# Substitutions in a nanobody against an Actinomycetota nucleotidyltransferase domain-containing protein

The starting design is a nanobody that sets all three CDR loops against a nucleotidyltransferase domain-containing protein from Actinomycetota. All structures and effects on binding described here are computed, and none has been tested experimentally.

Target sequence: MVLTTAVNRRELQRYLARVGDRWPIDIAVLGGARVADEQGAPPQRERGPEFIVILVSSSFEGMPWLERVYHAGSLWDGLEMGAPADVHCYTPSEFERKRVTLPRVSQAVEHGIDLLAEAPA

Starting nanobody: QLQLVESGGGLVQPGGSLRLSCEASGFTSNVIYDYWYRQAPGKQRELVAFITRRGTTDYADSVKGRFTISRDNAKNTVYLQMNSLRPEDTAIYYCAKLYRRGPKLKIYWGKGTPVTVSS

Co-folded model of the target and the binder:
């Protein structure tokens, strides 16, 4: 869309609340093409997912990867956000490995929005 | 202003022990994880150990059972106890913190403390 709109922060807060009701979250980051557009980044040759969500919790220990992303993904409201999300759910140990080895994860951490920063009062 | 100061490095014989300290200042309650990294000459910096805000720890496979990370919040200090040291542990050791700054996550690096393990 030529007129990329602002990220719906109110729905993000609701999403984070739904996620937090299930798991204690250490890190929650939103990246992806919509976030990059809002921050004025130059268009990339390959656009990639509109939203990338990274969630980190010790409560994912012992839970199969697909089960984590299915449950966390089911909480995402794509209609309110305007696009689906590519959801990543890591234990702290998995996150430390992935943020170094996977460019999409490292870019989201470096340039994305920290969803746990300064919740509305 | 943020500051991390490592200490406790030095020369030690194989099989020996060292305790590294990382004293922090300027950080508030915004720290998420504490790390120790190391970098040997000609190699990329590698994660050695980390400790989460809740006290969960993990280690590189090469140091499990020999190294222990711990934290003393009253002293704003993170430690790395290194036992059964081997020549391949020779590196500059860095502490680091993952912390929140505004809407972003940032990592702050210490200046490093050298550790040499040789007979």
């Amino acid at each position: 869309m030529v007129l990329t709109t602002a990220v719906n922060r109110r729905e993000l807060q609701r999403y984070l609340a739904r996620v937090g009701d299930r798991w204690p979250i250490d890190i929650a980051v939103l990246g992806g093409a919509r976030v990059a557009d809002e921050q004025g980044a130059p268009p990339q040759r390959e656009r990639g997912p509109e939203f990338i969500v990274i969630l980190v919790s010790s409560s994912f220990e012992g839970m199969p990867w697909l089960e984590r992303v299915y449950h966390a993904g089911s909480l995402w409201d794509g209609l309110e956000m305007g696009a689906p999300a590519d959801v990543h759910c890591y234990t702290p140990s998995e996150f430390e490995r992935k943020r170094v080895t996977l460019p999409r994860v490292s870019q989201a951490v470096e340039h994305g929005i920290d969803l746990l920063a300064e919740a509305p009062a | 202003q943020l500051q991390l100061v490592e200490s406790g490095g030095g020369l030690v014989q194989p099989g020996g022990s060292l305790r590294l300290s990382c004293e922090a200042s300027g950080f508030t309650s915004n720290v998420i994880y504490d790390y120790w990294y190391r970098q040997a000459p000609g190699k990329q910096r590698e994660l050695v150990a980390f400790i989460t805000r809740r006290g969960t720890t993990d280690y590189a496979d090469s140091v499990k059972g020999r190294f222990t990370i711990s934290r003393d919040n009253a002293k704003n200090t993170v430690y790395l106890q290194m036992n059964s040291l081997r020549p391949e542990d020779t590196a500059i050791y860095y502490c680091a913190k993952l912390y929140r700054r505004g809407p972003k996550l940032k990592i702050y690096w210490g200046k490093g403390t050298p550790v040499t393990v040789s007979s």

Residues are numbered sequentially along each chain, without an antibody numbering scheme.

The nanobody's Tyr35, Leu47, Phe50, Thr52 and Asp58 face a target helix bearing Pro92, Ser93, Glu96 and Arg99. Its Ile32, Tyr33 and Arg54 meet a target strand at Asp26 and Ile27. In CDR3, Arg100, Pro103, Lys104 and Leu105 gather around the target loop containing Asp114. Each mutant is made from, and compared with, the best design so far, called the template.

## p.Ile32Thr

In CDR1, p.Ile32Thr is expected to hurt, so the template stays. Both side chains rest against target Ile27, but threonine is smaller and carries a hydroxyl, which probably suits that nonpolar neighbor less well.

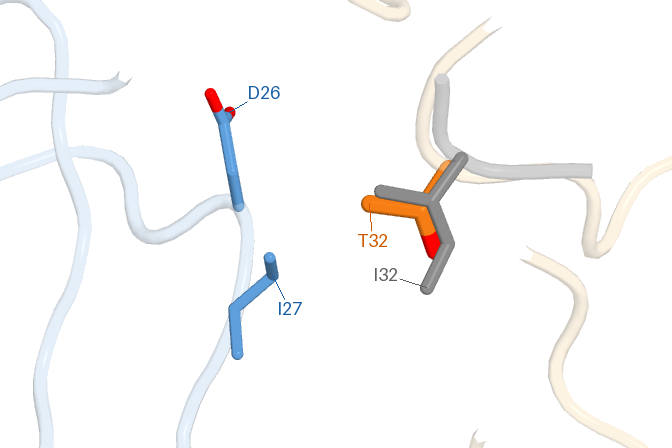
The p.Ile32Thr site, with the old side chain in gray, the new one in orange, and target Asp26 and Ile27 in blue. Each close-up shows one of several predicted models, with close polar atoms joined by dashes; some don't hold up in repeat predictions, and the text doesn't count them.

## p.Tyr33Arg

The p.Tyr33Arg mutant is superior by the score and becomes the template. Tyrosine hydrogen-bonds to target Asp26 and lies against Asp26, Ile27 and Pro92. Arginine gives up Pro92, keeps Ile27, and forms salt bridges with both Asp26 and Glu96 of the target. A long, positive side chain plausibly suits this space between two acids.

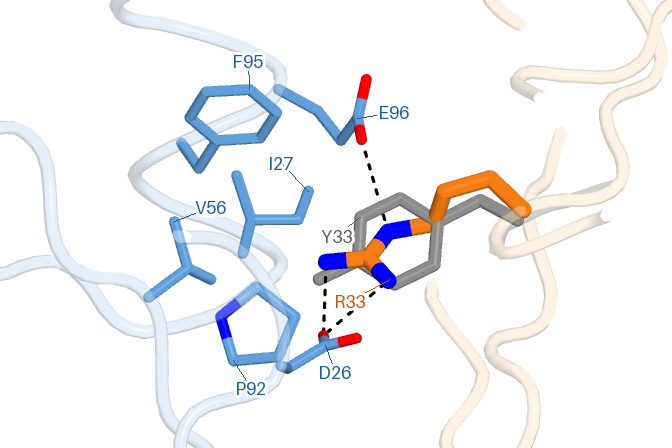
The p.Tyr33Arg substitution among target Asp26, Ile27, Pro92 and Glu96.

## p.Phe50Asn

In CDR2, p.Phe50Asn is expected to hurt badly and is dropped. Phenylalanine covers Pro92, Ser93 and Glu96 on the target helix. With asparagine, the nanobody cannot be placed reliably, perhaps because a small amide cannot replace that broad surface.

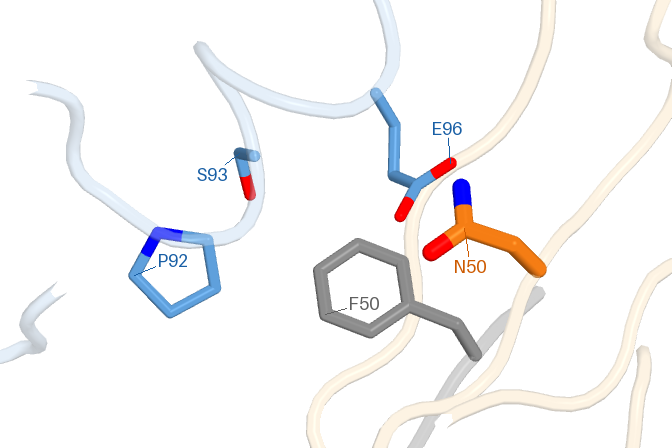
The p.Phe50Asn substitution beside target Pro92, Ser93 and Glu96.

## p.Arg100Lys

By the score, p.Arg100Lys is far inferior, and arginine stays. Lysine preserves the salt bridge to target Asp114 but loses arginine's packing against target Asp114, Leu116 and Ala117. Positive charge alone appears insufficient here.

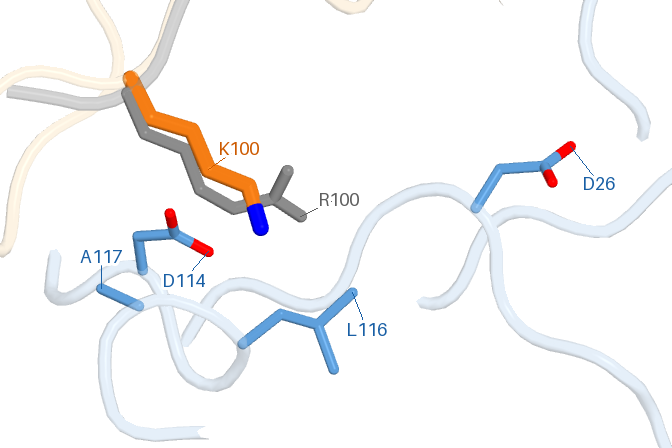
Target Asp26, Asp114, Leu116 and Ala117 around p.Arg100Lys.

## p.Pro103Gly

The CDR3 substitution p.Pro103Gly is expected to help and joins Arg33 in the template. The main-chain hydrogen bond to target Asp114 persists, while nanobody Leu105 gains contact with target Val29. Removing proline's ring frees the backbone, which may let the loop settle more comfortably.

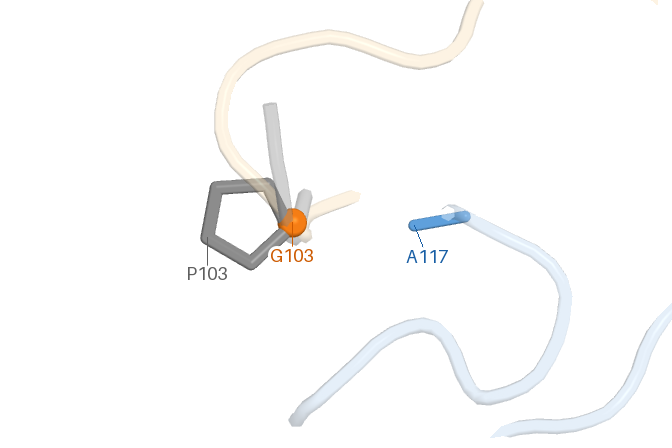
The p.Pro103Gly substitution near target Ala117.

## p.Tyr35Arg

With p.Tyr35Arg, the design is far inferior by the score and is set aside. Tyrosine leans on target Glu96 and hydrogen-bonds to both it and target Arg99, whereas the mutant has no dependable modeled position. A hydroxyl can both donate and accept hydrogen bonds; arginine only donates and may be repelled by Arg99.

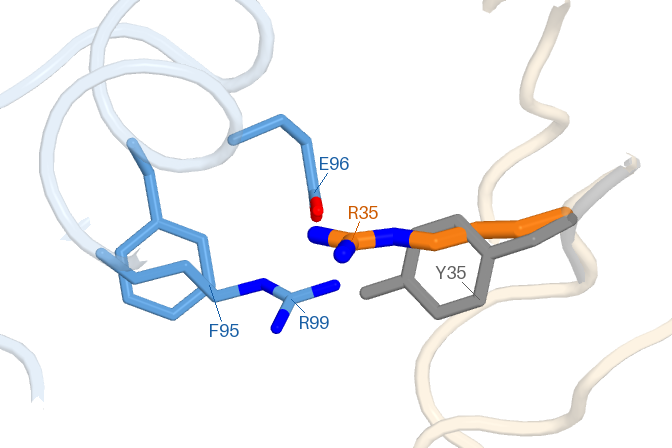
The p.Tyr35Arg mutant laid onto the template's pose, with target Phe95, Glu96 and Arg99.

## p.Ile32Val

Little difference is expected from p.Ile32Val, and the template keeps isoleucine. Valine maintains the contact with target Ile27. Because valine and threonine have similar shapes, the earlier setback more likely reflects polarity than size.

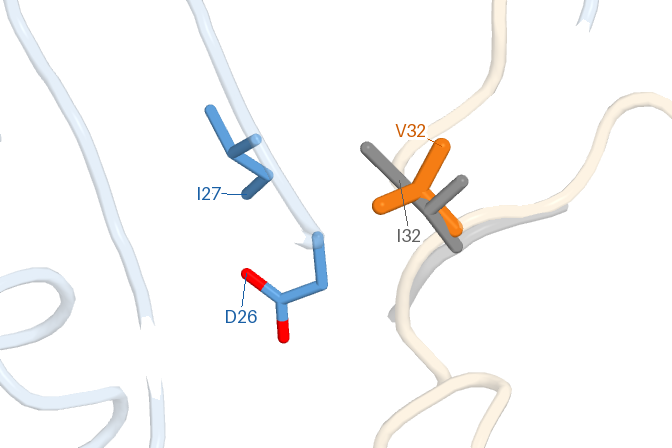
The p.Ile32Val substitution next to target Asp26 and Ile27.

## p.Leu105Gly

The p.Leu105Gly substitution is expected to hurt greatly and is not kept. Leucine nestles against target Val29 and Asp114, and without it the arrangement of the complex is uncertain. Lost hydrophobic packing and added loop flexibility could both contribute.

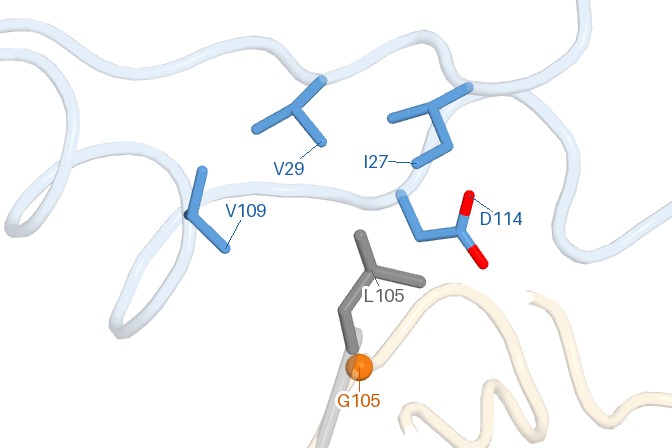
The p.Leu105Gly mutant laid onto the template's pose, with target Ile27, Val29, Val109 and Asp114.

## p.Arg100Tyr

The score rates p.Arg100Tyr far inferior, leaving the template unchanged. Arginine pairs with target Asp114 and touches target Leu116, but the mutant yields no trustworthy placement to compare. A rigid, neutral ring may fit this site poorly.

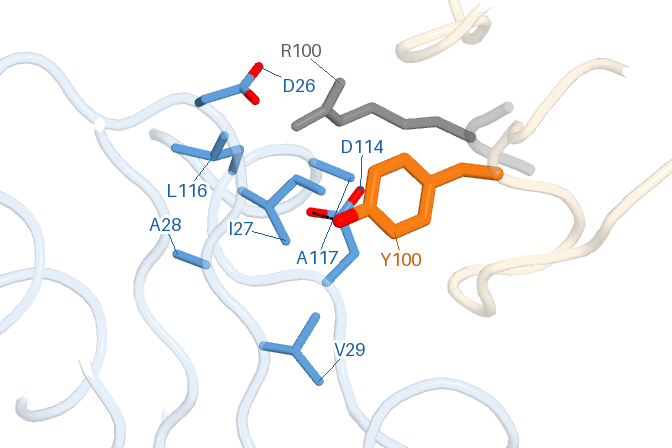
The p.Arg100Tyr substitution among target Asp26, Val29, Asp114 and Leu116.

## p.Thr56Phe/p.Thr57Ile

Together, p.Thr56Phe/p.Thr57Ile are expected to help, and both enter the template. Neither threonine touches the target consistently, nor does the new Ile57, but Phe56 reaches target Pro92. Aromatic rings often stack well on proline, making this a plausible explanation, although neither substitution is tried alone.

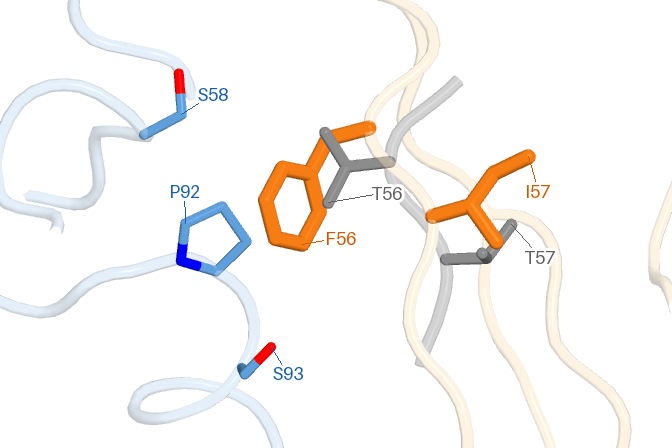
The p.Thr56Phe/p.Thr57Ile pair with target Ser58, Pro92 and Ser93.

## p.Phe50Trp

The p.Phe50Trp mutant is inferior by the score, so phenylalanine remains. Tryptophan still meets target Ser93 and Glu96 but loses Pro92. Its larger ring system apparently cannot lie along the helix in the same way.

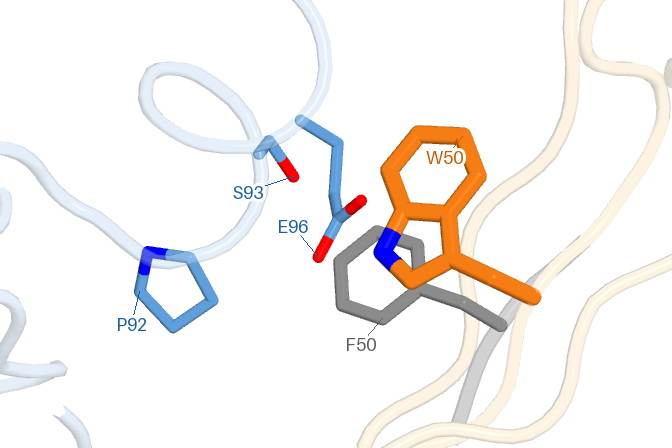
Target Pro92, Ser93 and Glu96 beside p.Phe50Trp.

## p.Arg33Gln/p.Gly103Asp

The combination p.Arg33Gln/p.Gly103Asp is expected to hurt and is discarded. Gln33 has a hydrogen bond to target Glu96 in place of arginine's salt bridges and contact with target Ile27. Asp103 retains the main-chain bond to target Asp114. Elsewhere, nanobody Thr52 meets target Pro92, and nanobody Arg54 forms a salt bridge with target Asp26. Making the nanobody more negative may be unfavorable beside these acids, but the two substitutions' effects cannot be separated.

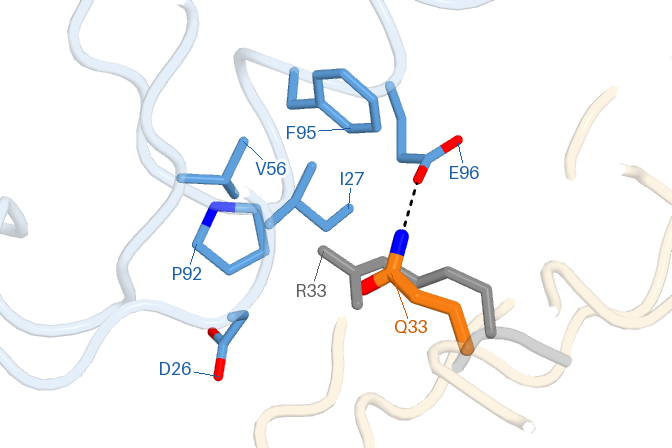
The p.Arg33Gln substitution among target Asp26, Ile27, Pro92 and Glu96.

## p.Lys104Gln

By the score, p.Lys104Gln is about level with the template, which retains lysine. Either residue hydrogen-bonds to the backbone of target His111, so the charge seems dispensable.

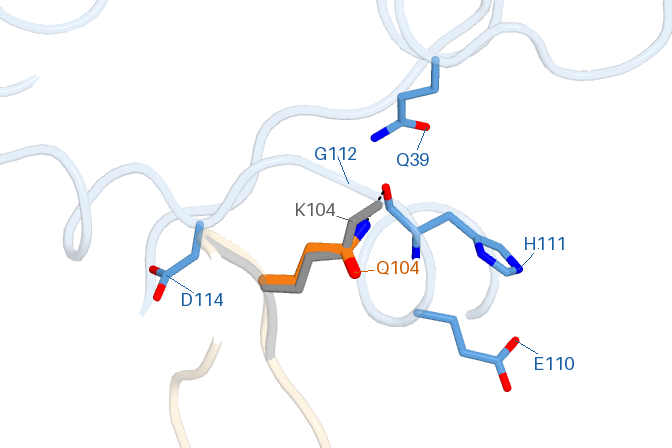
The p.Lys104Gln substitution near target Glu110, His111 and Gly112.

## p.Arg100Thr

The p.Arg100Thr substitution is expected to hurt and is left behind. Threonine hydrogen-bonds to target Asp114 but lacks arginine's salt bridge and its packing against target Asp114 and Leu116. Arginine's flat, charged end may be valuable for doing both jobs. The contacts do not explain why threonine costs less than lysine does in an earlier template.

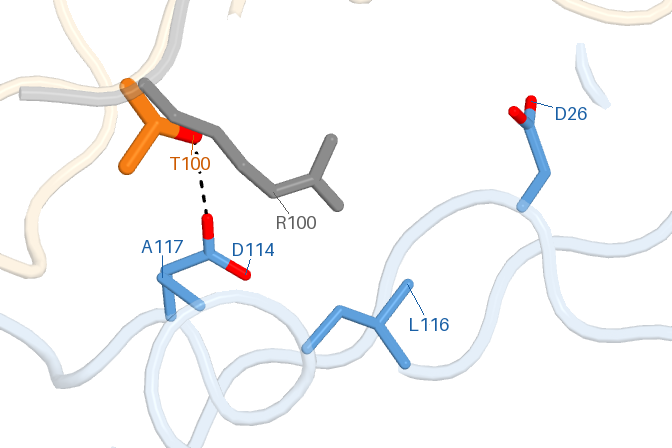
Target Asp26, Asp114, Leu116 and Ala117 around p.Arg100Thr.

## p.Asn30His/p.Phe50Leu

The double mutant p.Asn30His/p.Phe50Leu is far inferior by the score and is not adopted. Nanobody position 30 makes no lasting target contact with either residue. Leu50 keeps target Pro92 but loses Ser93 and Glu96, and nanobody Tyr35 loses its bond to target Arg99. New contacts from nanobody Thr52 to target Pro92, and from nanobody Arg100 to the backbone of target Asp26, apparently do not compensate. This pair alone cannot show which substitution is responsible.

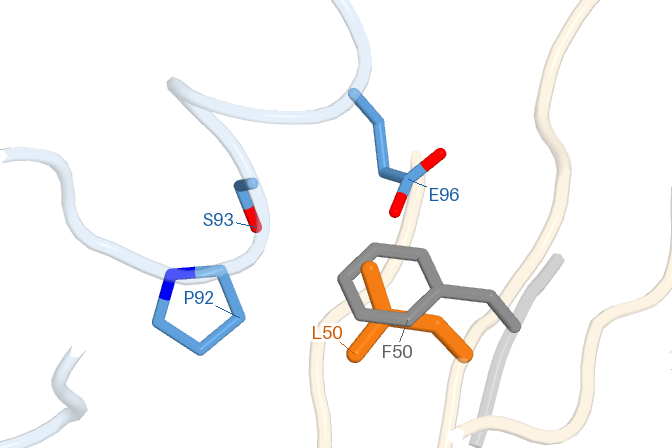
The p.Phe50Leu substitution with target Pro92, Ser93 and Glu96.

## p.Phe50Met

On its own, p.Phe50Met is expected to hurt severely, and the template stands. Like leucine, methionine holds target Pro92 without Ser93 or Glu96, and nanobody Arg100 again bonds to the backbone of target Asp26. This suggests that position 50 needs phenylalanine's flat shape as well as its hydrophobicity.

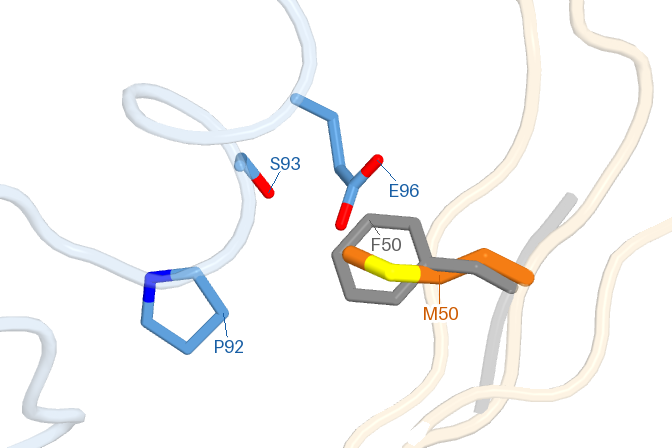
Target Pro92, Ser93 and Glu96 next to p.Phe50Met.

## p.Arg33His

The p.Arg33His substitution is expected to be roughly neutral, so arginine is retained. Histidine trades the salt bridges and the target Ile27 contact for a hydrogen bond to target Glu96 and packing against target Phe95. Target Asp26 instead gains a salt bridge from nanobody Arg54 and a bond to its backbone from nanobody Arg100. Arg33's salt bridges thus seem replaceable when other contacts take over.

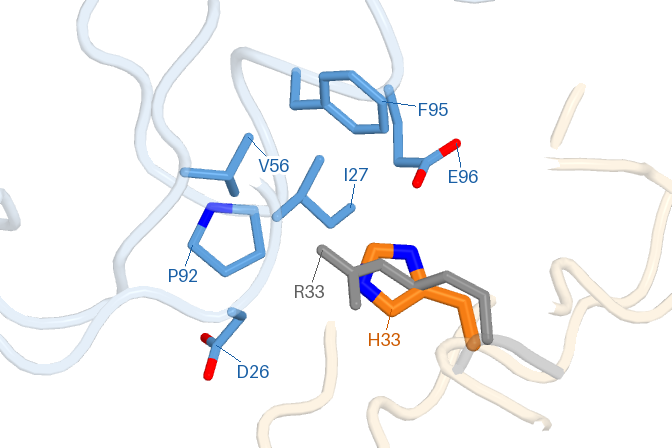
The p.Arg33His substitution among target Asp26, Ile27, Phe95 and Glu96.

## The final design and what the target wants

The best design carries p.Tyr33Arg/p.Thr56Phe/p.Thr57Ile/p.Pro103Gly. It is far superior to the start by the score, and its interface is predicted with confidence. That model also shows a hydrogen bond from nanobody framework residue Tyr37 to target Arg99.

Final nanobody: QLQLVESGGGLVQPGGSLRLSCEASGFTSNVIRDYWYRQAPGKQRELVAFITRRGFIDYADSVKGRFTISRDNAKNTVYLQMNSLRPEDTAIYYCAKLYRRGGKLKIYWGKGTPVTVSS

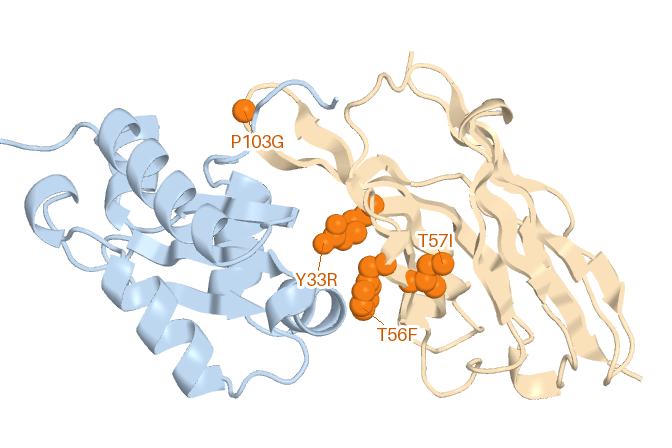
The whole final complex, with the target in pale blue, the nanobody in pale orange, and side chains that differ from the start as orange spheres.

Against the target helix, the predictions favor a nanobody with Phe50 lying across Pro92, Ser93 and Glu96, and Tyr35 bonding to Glu96 and Arg99. They also favor the nanobody pair Phe56 and Ile57, with the ring on target Pro92. Near the target strand, nanobody position 32 does best with nonpolar isoleucine or valine, and position 33 with arginine or histidine reaching across to target Glu96.

Around target Asp114, the models prefer a CDR3 with Arg100 for charge and packing, glycine over proline at 103, and Leu105 for hydrophobic contact. Position 104 accepts lysine or glutamine.

In the nanobody, the predictions argue against threonine at 32, arginine at 35, a nonaromatic or bulkier residue at 50, and removing the side chain at 105. They also disfavor every replacement tried for Arg100, including lysine despite its matching charge.